# Side-chain choices in a nanobody against an anti-sigma factor antagonist

The target, an anti-sigma factor antagonist from Planosporangium: MQVVVVPTGADSVQLAVIGEVDCITSPRLKARLWWALAEFDPRELVVDLSGVSFLDSTGRGALLYGWRIAQRHNCQLTVADPQPRVLAMLRIAGVAAHLGLDAAHS

The starting binder, a 114-residue nanobody (VHH): QVQLQESGGGLVQAGGSLRLSCAASGSISRIYLAGWYRQAPGKQREFVAISYEGKEIYAGSVKGRFTISRDNAKNTVYLQMNSLEPEDTAVYYCNVLPKSGKYWGQGTQVTVSA

Predicted complex (target, then binder):
């Protein structure tokens, strides 16, 4: 799993995740999310899942962790471009709504 | 805002080459990240390559055969595909991240015959 952090403006950061997010890789995702928030202090952080082929419950937990940290730093964390299988995992327990994925129904 | 037009797909024999292009138009100031992805019928979308700040990341299955590049003057992203195999058959999609909001192309079909 690789993580690319791209500042895209004065107050915005894109964090692109590539590969599989599971119990082995989710600690690194958490660390990169924390680092991006601390380093750039953004108002918006977009976690780009275009390159994610698999994400399990530990990956979902890592994204929730990042969302909670972002809330404490006055940053809106959203998720972009999960493929259908990954999106289905993020919808479990209503997590997708926190991540900006089900805005039409929220 | 930004519109993407992909081209360069088609039918090619195994061992052949294709060059895909993804031209960005509209209100675009800079491309921060550009990527190529592919999806074969009945399969999930697969990462192929990204370009970010002079760095390139490739999927293991295409490393050494595919090269992502871009021409910032033309706002165009390329994927040079060499030594093509039947397993490379898919619809290829580009995306770009300009200032904000990620934009996707409609896809171009690549078919590699044995």
């Amino acid at each position: 799993m690789q993580v690319v952090v791209v500042p895209t403006g004065a107050d915005s950061v894109q964090l692109a995740v590539i590969g599989e997010v599971d119990c082995i890789t989710s600690p690194r995702l958490k660390a990169r999310l924390w680092w991006a928030l601390a380093e750039f202090d953004p108002r918006e952080l977009v976690v780009d899942l275009s390159g994610v082929s698999f994400l399990d419950s530990t990956g979902r937990g890592a994204l929730l962790y990042g969302w909670r940290i972002a809330q404490r730093h006055n940053c809106q964390l959203t998720v972009a471009d999960p493929q259908p299988r990954v999106l289905a995992m993020l919808r479990i327990a209503g997590v997708a709504a926190h991540l900006g994925l089900d805005a039409a129904h929220s | 805002q930004v519109q993407l037009q992909e081209s360069g797909g088609g039918l090619v024999q195994a061992g052949g080459s294709l060059r895909l292009s993804c031209a960005a138009s509209g209100s675009i100031s800079r491309i921060y990240l550009a990527g190529w992805y592919r999806q074969a019928p009945g399969k999930q979308r697969e990462f192929v390559a990204i370009s970010y700040e002079g760095k390139e990341i490739y999927a293991g299955s295409v490393k050494g055969r595919f090269t992502i590049s871009r021409d910032n003057a033309k706002n165009t992203v390329y994927l040079q595909m060499n030594s093509l195999e039947p397993e490379d058959t898919a619809v290829y999609y580009c995306n770009v991240l300009p200032k904000s909001g990620k934009y996707w192309g409609q896809g171009t079909q690549v078919t590699v015959s044995a």

The site lies mostly on the target's strands and loops. It offers hydrophobic side chains at Val4, Val6 and Ile18, polar ones at Gln2, Thr8, Gln14, Ser50 and Gln83, and acidic ones at Asp48 and Asp81. Numbering runs sequentially along each chain and follows no antibody scheme.

Every structure and every effect on binding here is a computational prediction, not a measurement. Each design makes one or more replacements in the current lead, the best binder so far, and is compared with it.

## 1. Lys99Asn

Problem: For binding, is Lys99Asn in CDR3 one to keep or toss?

Solution: Toss; predicted binding worsens sharply. Lys99 only grazes the target's Thr8, yet with asparagine the model cannot place the binder reliably. So slight a contact does not explain so large a loss.

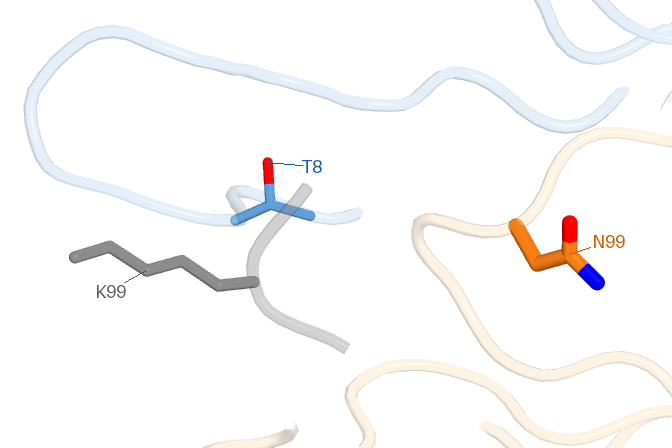
Lys99Asn overlaid on the lead's pose near target Thr8, with the old side chain gray, the new one orange and target residues blue. The close-ups each come from a single predicted structure, whose polar contacts are dashed; the text goes by what most predictions agree on, which may be fewer bonds.

## 2. Asn95Pro

Problem: In the model, does Asn95Pro in CDR3 tighten or loosen the complex?

Solution: It loosens it greatly. Asn95 makes only glancing contact with target Ser50, and the variant has no dependable binding position. Proline restricts the backbone and lacks an amide hydrogen, so it may distort the base of CDR3.

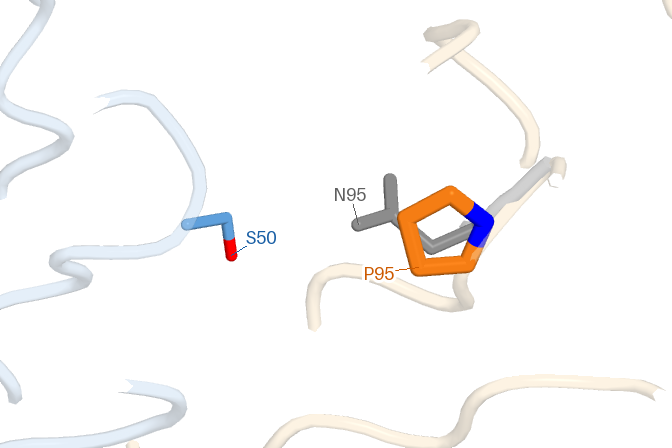
Asn95Pro overlaid on the lead's pose, with target Ser50.

## 3. Tyr52Trp

Problem: Is Tyr52Trp in CDR2 likely to strengthen binding?

Solution: Yes, likely, and this design becomes the current lead. Tyr52 rests against target Val4 and Val6 and hydrogen-bonds to the backbone of Val5. Tryptophan gives up that bond but keeps both valines. Its broader ring plausibly covers this hydrophobic patch well enough to outweigh the loss.

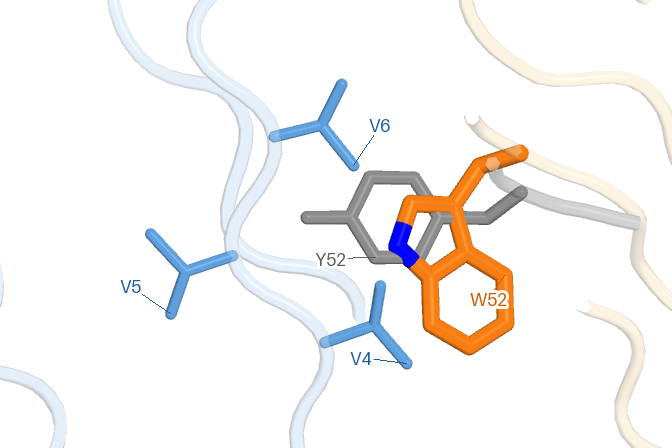
Tyr52Trp with target Val4, Val5 and Val6.

## 4. Tyr32Lys/Ile57Tyr

Problem: Does Tyr32Lys/Ile57Tyr undermine what the current lead does well?

Solution: Yes, predicted binding suffers badly. In the lead, Tyr32 of CDR1 lies against target Val6 and Thr8 and hydrogen-bonds to the Thr8 backbone, while Ile57 of CDR2 meets target Gln2 and Ile18. The variant cannot be placed with confidence, and this design alone cannot apportion the blame.

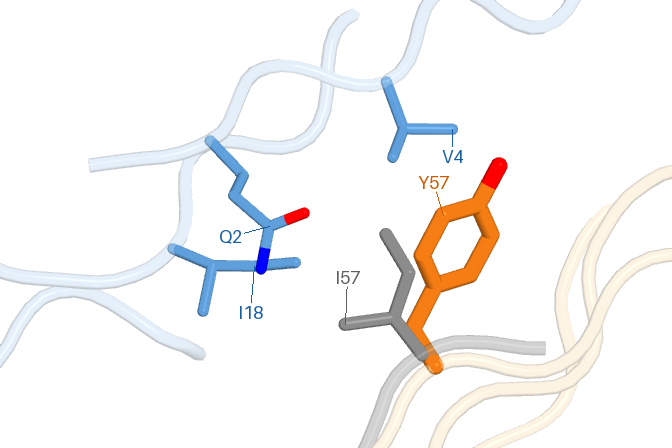
Ile57Tyr overlaid on the lead's pose, with target Gln2, Val4 and Ile18.

## 5. Ile57Val/Lys102Leu

Problem: Is the Ile57Val/Lys102Leu variant a poorer binder than the current lead?

Solution: Yes, far poorer in the prediction, with no settled arrangement on the target. Valine shortens the side chain that reaches target Gln2 and Ile18. In CDR3, leucine can make neither Lys102's salt bridge to target Asp48 nor its hydrogen bond to Ser50. Either replacement could contribute.

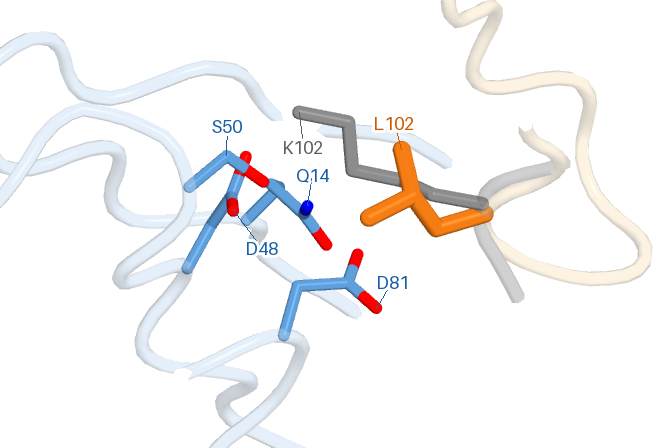
Lys102Leu overlaid on the lead's pose, with target Gln14, Asp48, Ser50 and Asp81.

## 6. Tyr32Lys

Problem: What is the verdict on Tyr32Lys alone: tighter, looser or the same?

Solution: Much looser, as modelled. Lysine still touches target Val6 and Thr8, but the hydrogen bond moves from the backbone of Thr8 to that of Pro7. Elsewhere, binder Gln44 gains contact with target Gln83, and binder Ile57 loses target Ile18. These modest shifts do not clearly account for the drop.

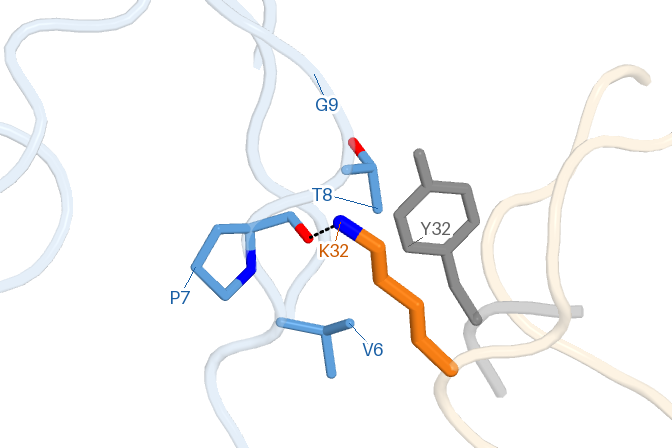
Tyr32Lys with target Val6, Pro7, Thr8 and Gly9.

## 7. Tyr32Asp/Trp52Asp

Problem: Tyr32Asp/Trp52Asp: keep or toss?

Solution: Toss; computed binding is far worse, and no credible complex emerges. The rings that cover target Val4, Val6 and Thr8 give way to short, charged side chains. Burying carboxylates against valines is probably costly, though the two effects cannot be separated.

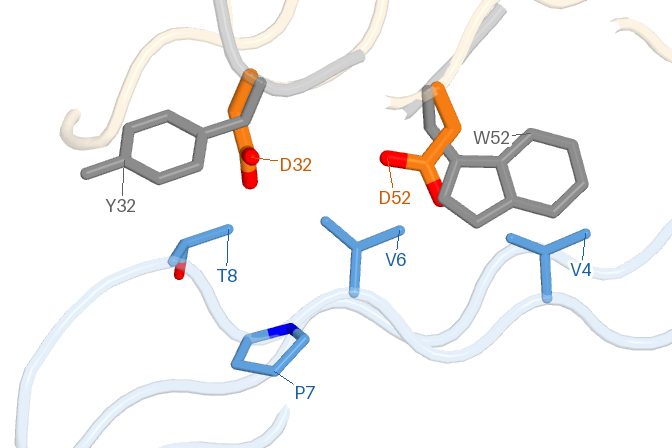
Tyr32Asp/Trp52Asp overlaid on the lead's pose, with target Val4, Val6, Pro7 and Thr8.

## 8. Glu56Thr

Problem: Does Glu56Thr in CDR2 tighten or loosen the modelled complex?

Solution: Neither; predicted binding is about the same, and the lead keeps Glu56. Neither side chain holds a steady contact with the target, which may be why the charge is dispensable. Binder Gln44 picks up target Gln83 without evident benefit.

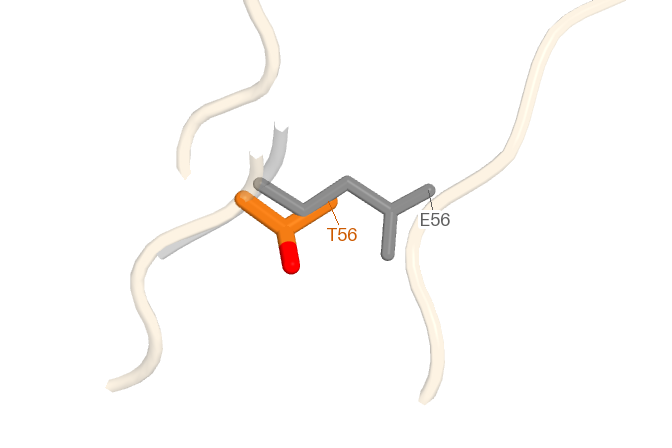
Glu56Thr, with no target residue near enough to draw.

## 9. Ile57Tyr

Problem: Is Ile57Tyr by itself likely to strengthen binding?

Solution: No, it probably weakens it severely. Isoleucine fits against target Gln2 and Ile18, whereas tyrosine leaves the binder's placement uncertain. A rigid ring may be too bulky here. Each replacement in design 4 has now proved damaging on its own.

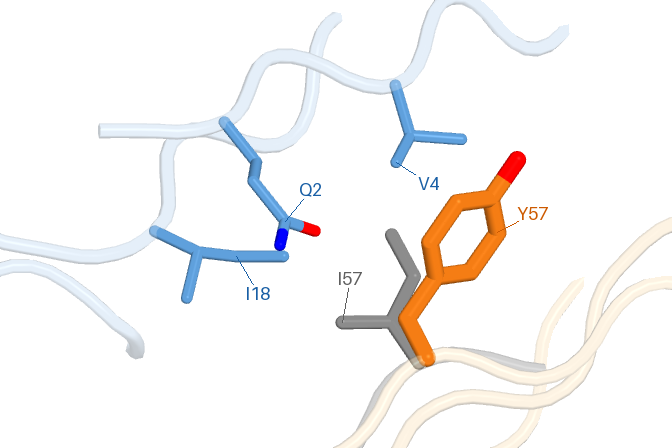
Ile57Tyr with target Gln2, Val4 and Ile18.

## 10. Lys102Asn

Problem: Does Lys102Asn undermine the current lead's hold on the target?

Solution: Yes, the predicted hold is much weaker, with no reliable binding position. Asparagine is polar but short and neutral, so it cannot form the salt bridge to target Asp48 and may not reach Ser50. This suggests that lysine's charge, length or both matter here.

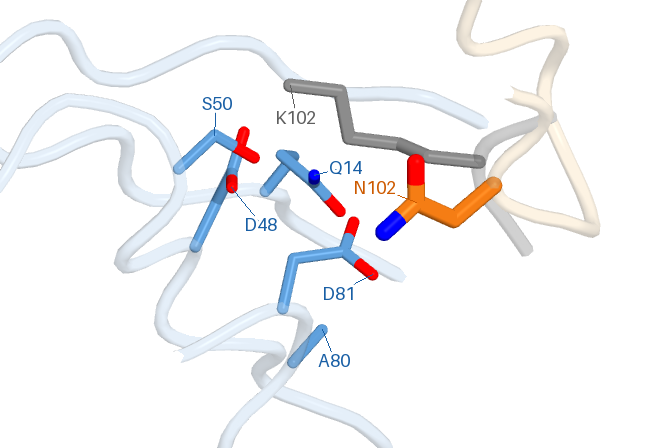
Lys102Asn overlaid on the lead's pose, with target Gln14, Asp48, Ser50 and Asp81.

## 11. Tyr32Lys/Ile57Leu

Problem: Is Tyr32Lys/Ile57Leu a poorer binder than the current lead?

Solution: No, it is predicted to be roughly equivalent, and the lead stays. Lys32 retains only target Thr8, and Leu57 only target Gln2. Binder Gln44 gains target Gln83, and binder Lys102 adds a salt bridge to target Asp81. Leucine thus offsets the harm of Tyr32Lys seen in design 6, perhaps by letting the binder settle where that bridge can form.

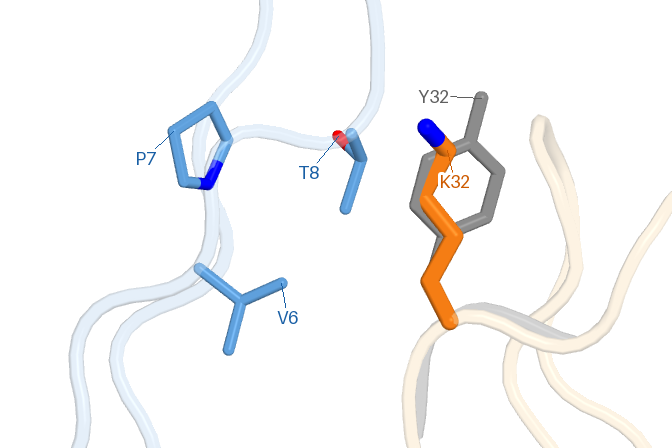
Tyr32Lys with target Val6, Pro7 and Thr8.

## 12. Trp52Phe

Problem: Tighter, looser or the same: what is the verdict on Trp52Phe?

Solution: Far looser in the model, which finds no convincing fit. Phenylalanine has less surface than tryptophan to lay over target Val4 and Val6, and lacks the hydroxyl with which tyrosine can bond to the Val5 backbone. An aromatic ring alone appears insufficient.

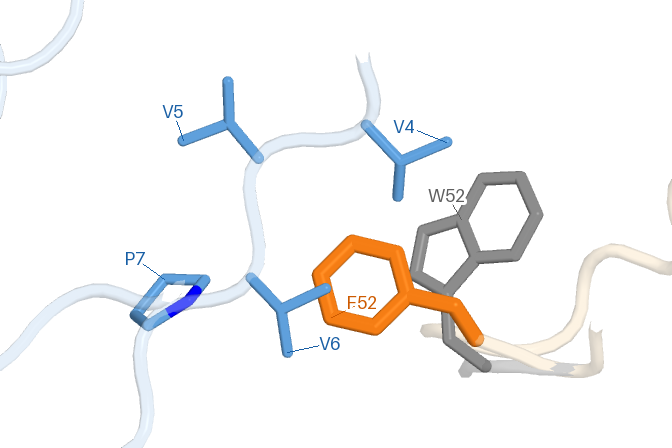
Trp52Phe overlaid on the lead's pose, with target Val4, Val5, Val6 and Pro7.

## 13. Ile57Pro/Lys102Val

Problem: Should Ile57Pro/Lys102Val be kept or tossed?

Solution: Tossed; expected binding falls steeply and the complex is poorly defined. Proline may bend CDR2 where it meets target Gln2 and Ile18, and valine cannot supply lysine's bonds to target Asp48 and Ser50. The result fits the other losses of Lys102, without isolating either replacement.

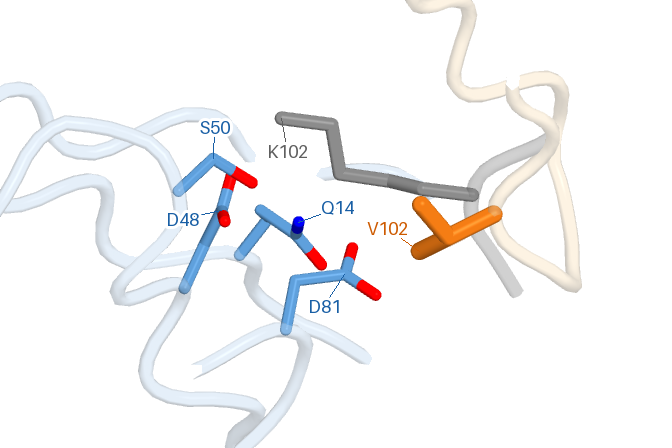
Lys102Val overlaid on the lead's pose, with target Gln14, Asp48, Ser50 and Asp81.

## 14. Ile57Met/Leu97Thr

Problem: In the model, does Ile57Met/Leu97Thr tighten or loosen the complex?

Solution: It tightens it, and both replacements enter the current lead. Met57 keeps target Gln2 but loses Ile18, while Thr97 in CDR3 keeps target Gln14 but loses Thr8. Binder Lys102 gains the salt bridge to target Asp81. That bridge, or a better match between threonine and its polar neighbors, may outweigh the lost packing.

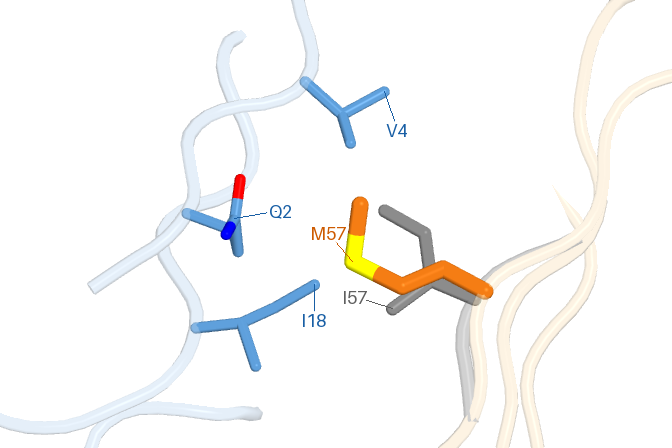
Ile57Met with target Gln2, Val4 and Ile18.

## 15. Tyr32Arg/Thr97Ile

Problem: Is Tyr32Arg/Thr97Ile likely to strengthen binding?

Solution: No, it probably weakens it a great deal. Arg32 touches target Thr8 and Ile97 touches target Gln14, just as their predecessors do, so the contacts offer no explanation. Losing threonine's hydroxyl beside the glutamine is one possibility, but the arginine arrives with that change.

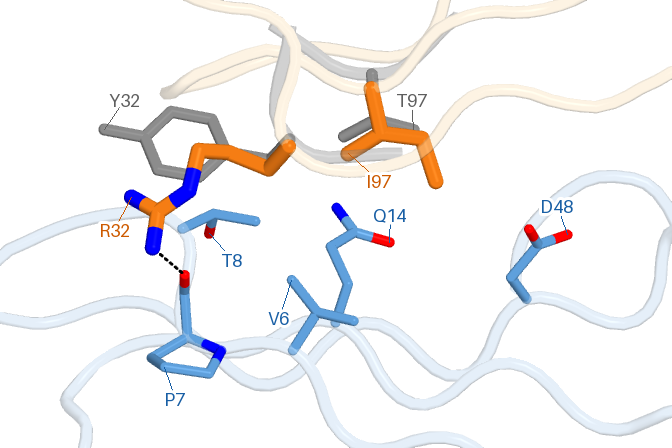
Tyr32Arg/Thr97Ile with target Val6, Pro7, Thr8, Gln14 and Asp48.

## 16. Tyr32Gly

Problem: Does Tyr32Gly undermine what the current lead has achieved?

Solution: Yes, predicted binding is weaker. Glycine has no side chain to lean on target Thr8, and a new contact between binder Ile50 and target Val4 does not compensate. The lost packing, or a more flexible CDR1, could be responsible.

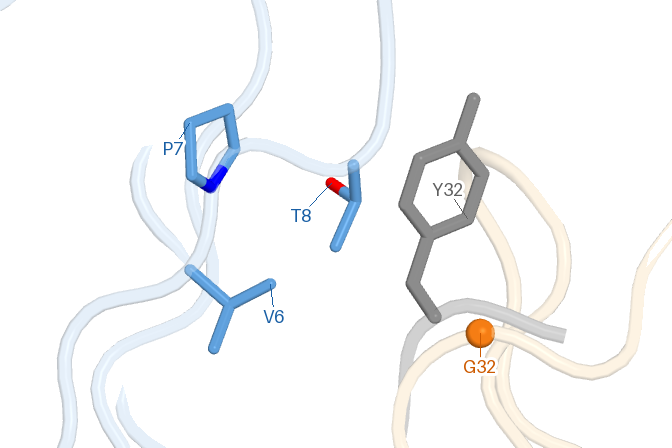
Tyr32Gly with target Val6, Pro7 and Thr8.

## 17. Ile50Ser/Met57Phe

Problem: Does Ile50Ser/Met57Phe make a poorer binder than the current lead?

Solution: Yes, a far poorer one by prediction, with no trustworthy placement. In CDR2, Ile50 only brushes target Ala16 and Ile18, and Met57 rests on target Gln2. Serine removes hydrophobic surface, and phenylalanine may crowd the site as tyrosine seems to in design 9. Their shares are unknown.

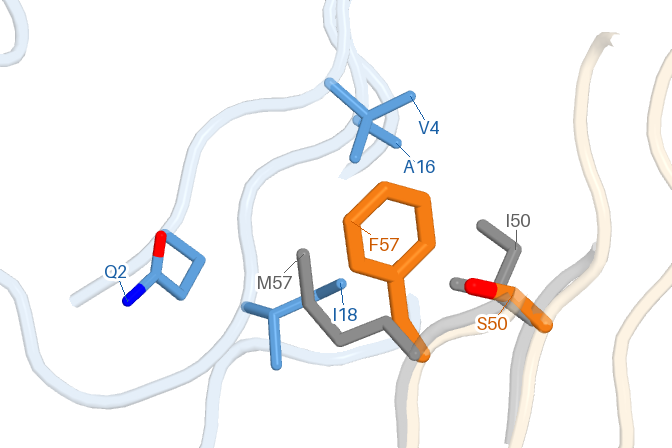
Ile50Ser/Met57Phe overlaid on the lead's pose, with target Gln2, Val4, Ala16 and Ile18.

## 18. Met57Ile

Problem: What is the verdict on Met57Ile: tighter, looser or the same?

Solution: Tighter, as computed, making this the current lead. Isoleucine keeps target Gln2 and recovers Ile18, a suitable hydrophobic partner, while binder Gln44 gains target Gln83. This design differs from design 3 only by Leu97Thr, so the gain in design 14 appears to come from threonine, despite the methionine.

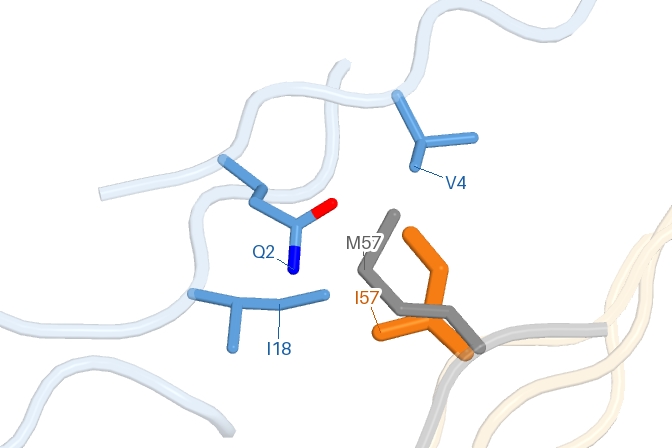
Met57Ile with target Gln2, Val4 and Ile18.

## 19. Tyr32Arg/Lys99Asn

Problem: Tyr32Arg/Lys99Asn: keep or toss?

Solution: Keep; predicted binding improves, and both replacements join the lead. Arg32 maintains the contact with target Thr8, and Asn99 settles against that same residue, which lysine only skims. Binder Leu33 now reaches target Val6, and binder Lys102 reaches target Gln14.

Lys99Asn fares badly in design 1, as does the pair containing Tyr32Arg in design 15. Their value seems to depend on each other or on surrounding binder residues, possibly Thr97, and neither can take sole credit.

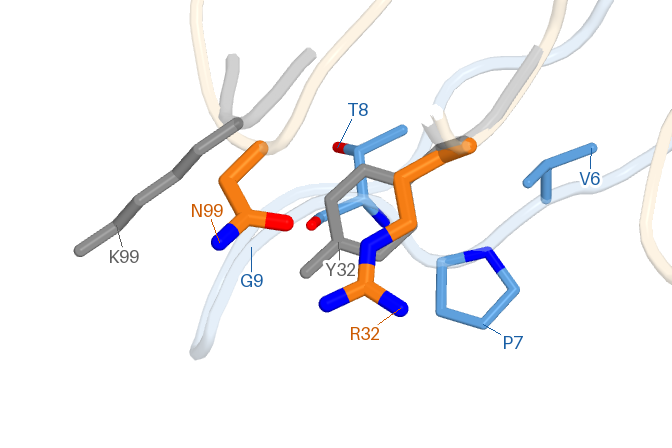
Tyr32Arg/Lys99Asn with target Val6, Pro7, Thr8 and Gly9.

## The resulting binder

The best overall is design 19: QVQLQESGGGLVQAGGSLRLSCAASGSISRIRLAGWYRQAPGKQREFVAISWEGKEIYAGSVKGRFTISRDNAKNTVYLQMNSLEPEDTAVYYCNVTPNSGKYWGQGTQVTVSA

It carries Tyr32Arg/Tyr52Trp/Leu97Thr/Lys99Asn and is predicted to bind far better than the starting nanobody, with a confidently modelled interface.

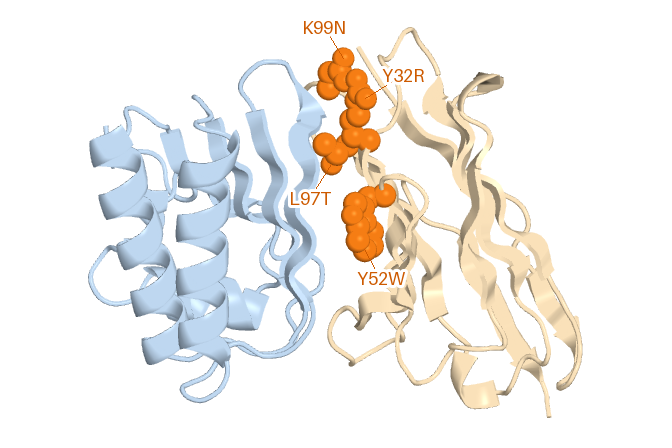
The whole final complex, with the target pale blue, the binder pale orange and side chains that differ from the start as orange spheres.

## What does this target want from a binder?

Over the target's hydrophobic strand surface, the predictions favor a broad tryptophan at binder position 52, covering Val4 and Val6, and a compact, branched isoleucine at 57, against Gln2 and Ile18. At 102 they favor a long, positive lysine, which bridges target Asp48 and Asp81 and hydrogen-bonds to Ser50.

Near target Thr8 and Gln14, small polar side chains do well. Binder Thr97 touches both in the final model and hydrogen-bonds to Gln14. Binder Asn99 and Arg32 are favored as a pair in that setting.

The nanobody framework also carries contacts, although no design tests them. Its Tyr37 meets target Ser50, Phe47 covers target Ile18, Trp104 hydrogen-bonds to target Asp81, and Gln44 and Arg45 hydrogen-bond to the target's loops.

The predictions argue against aromatic rings at binder position 57, phenylalanine at 52, proline at 95, glycine at 32, aspartates at 32 and 52 together, and shorter neutral residues at 102. Lysine at 32 is tolerated only alongside Leu57 among these designs, so a replacement is best judged together with the residues around it.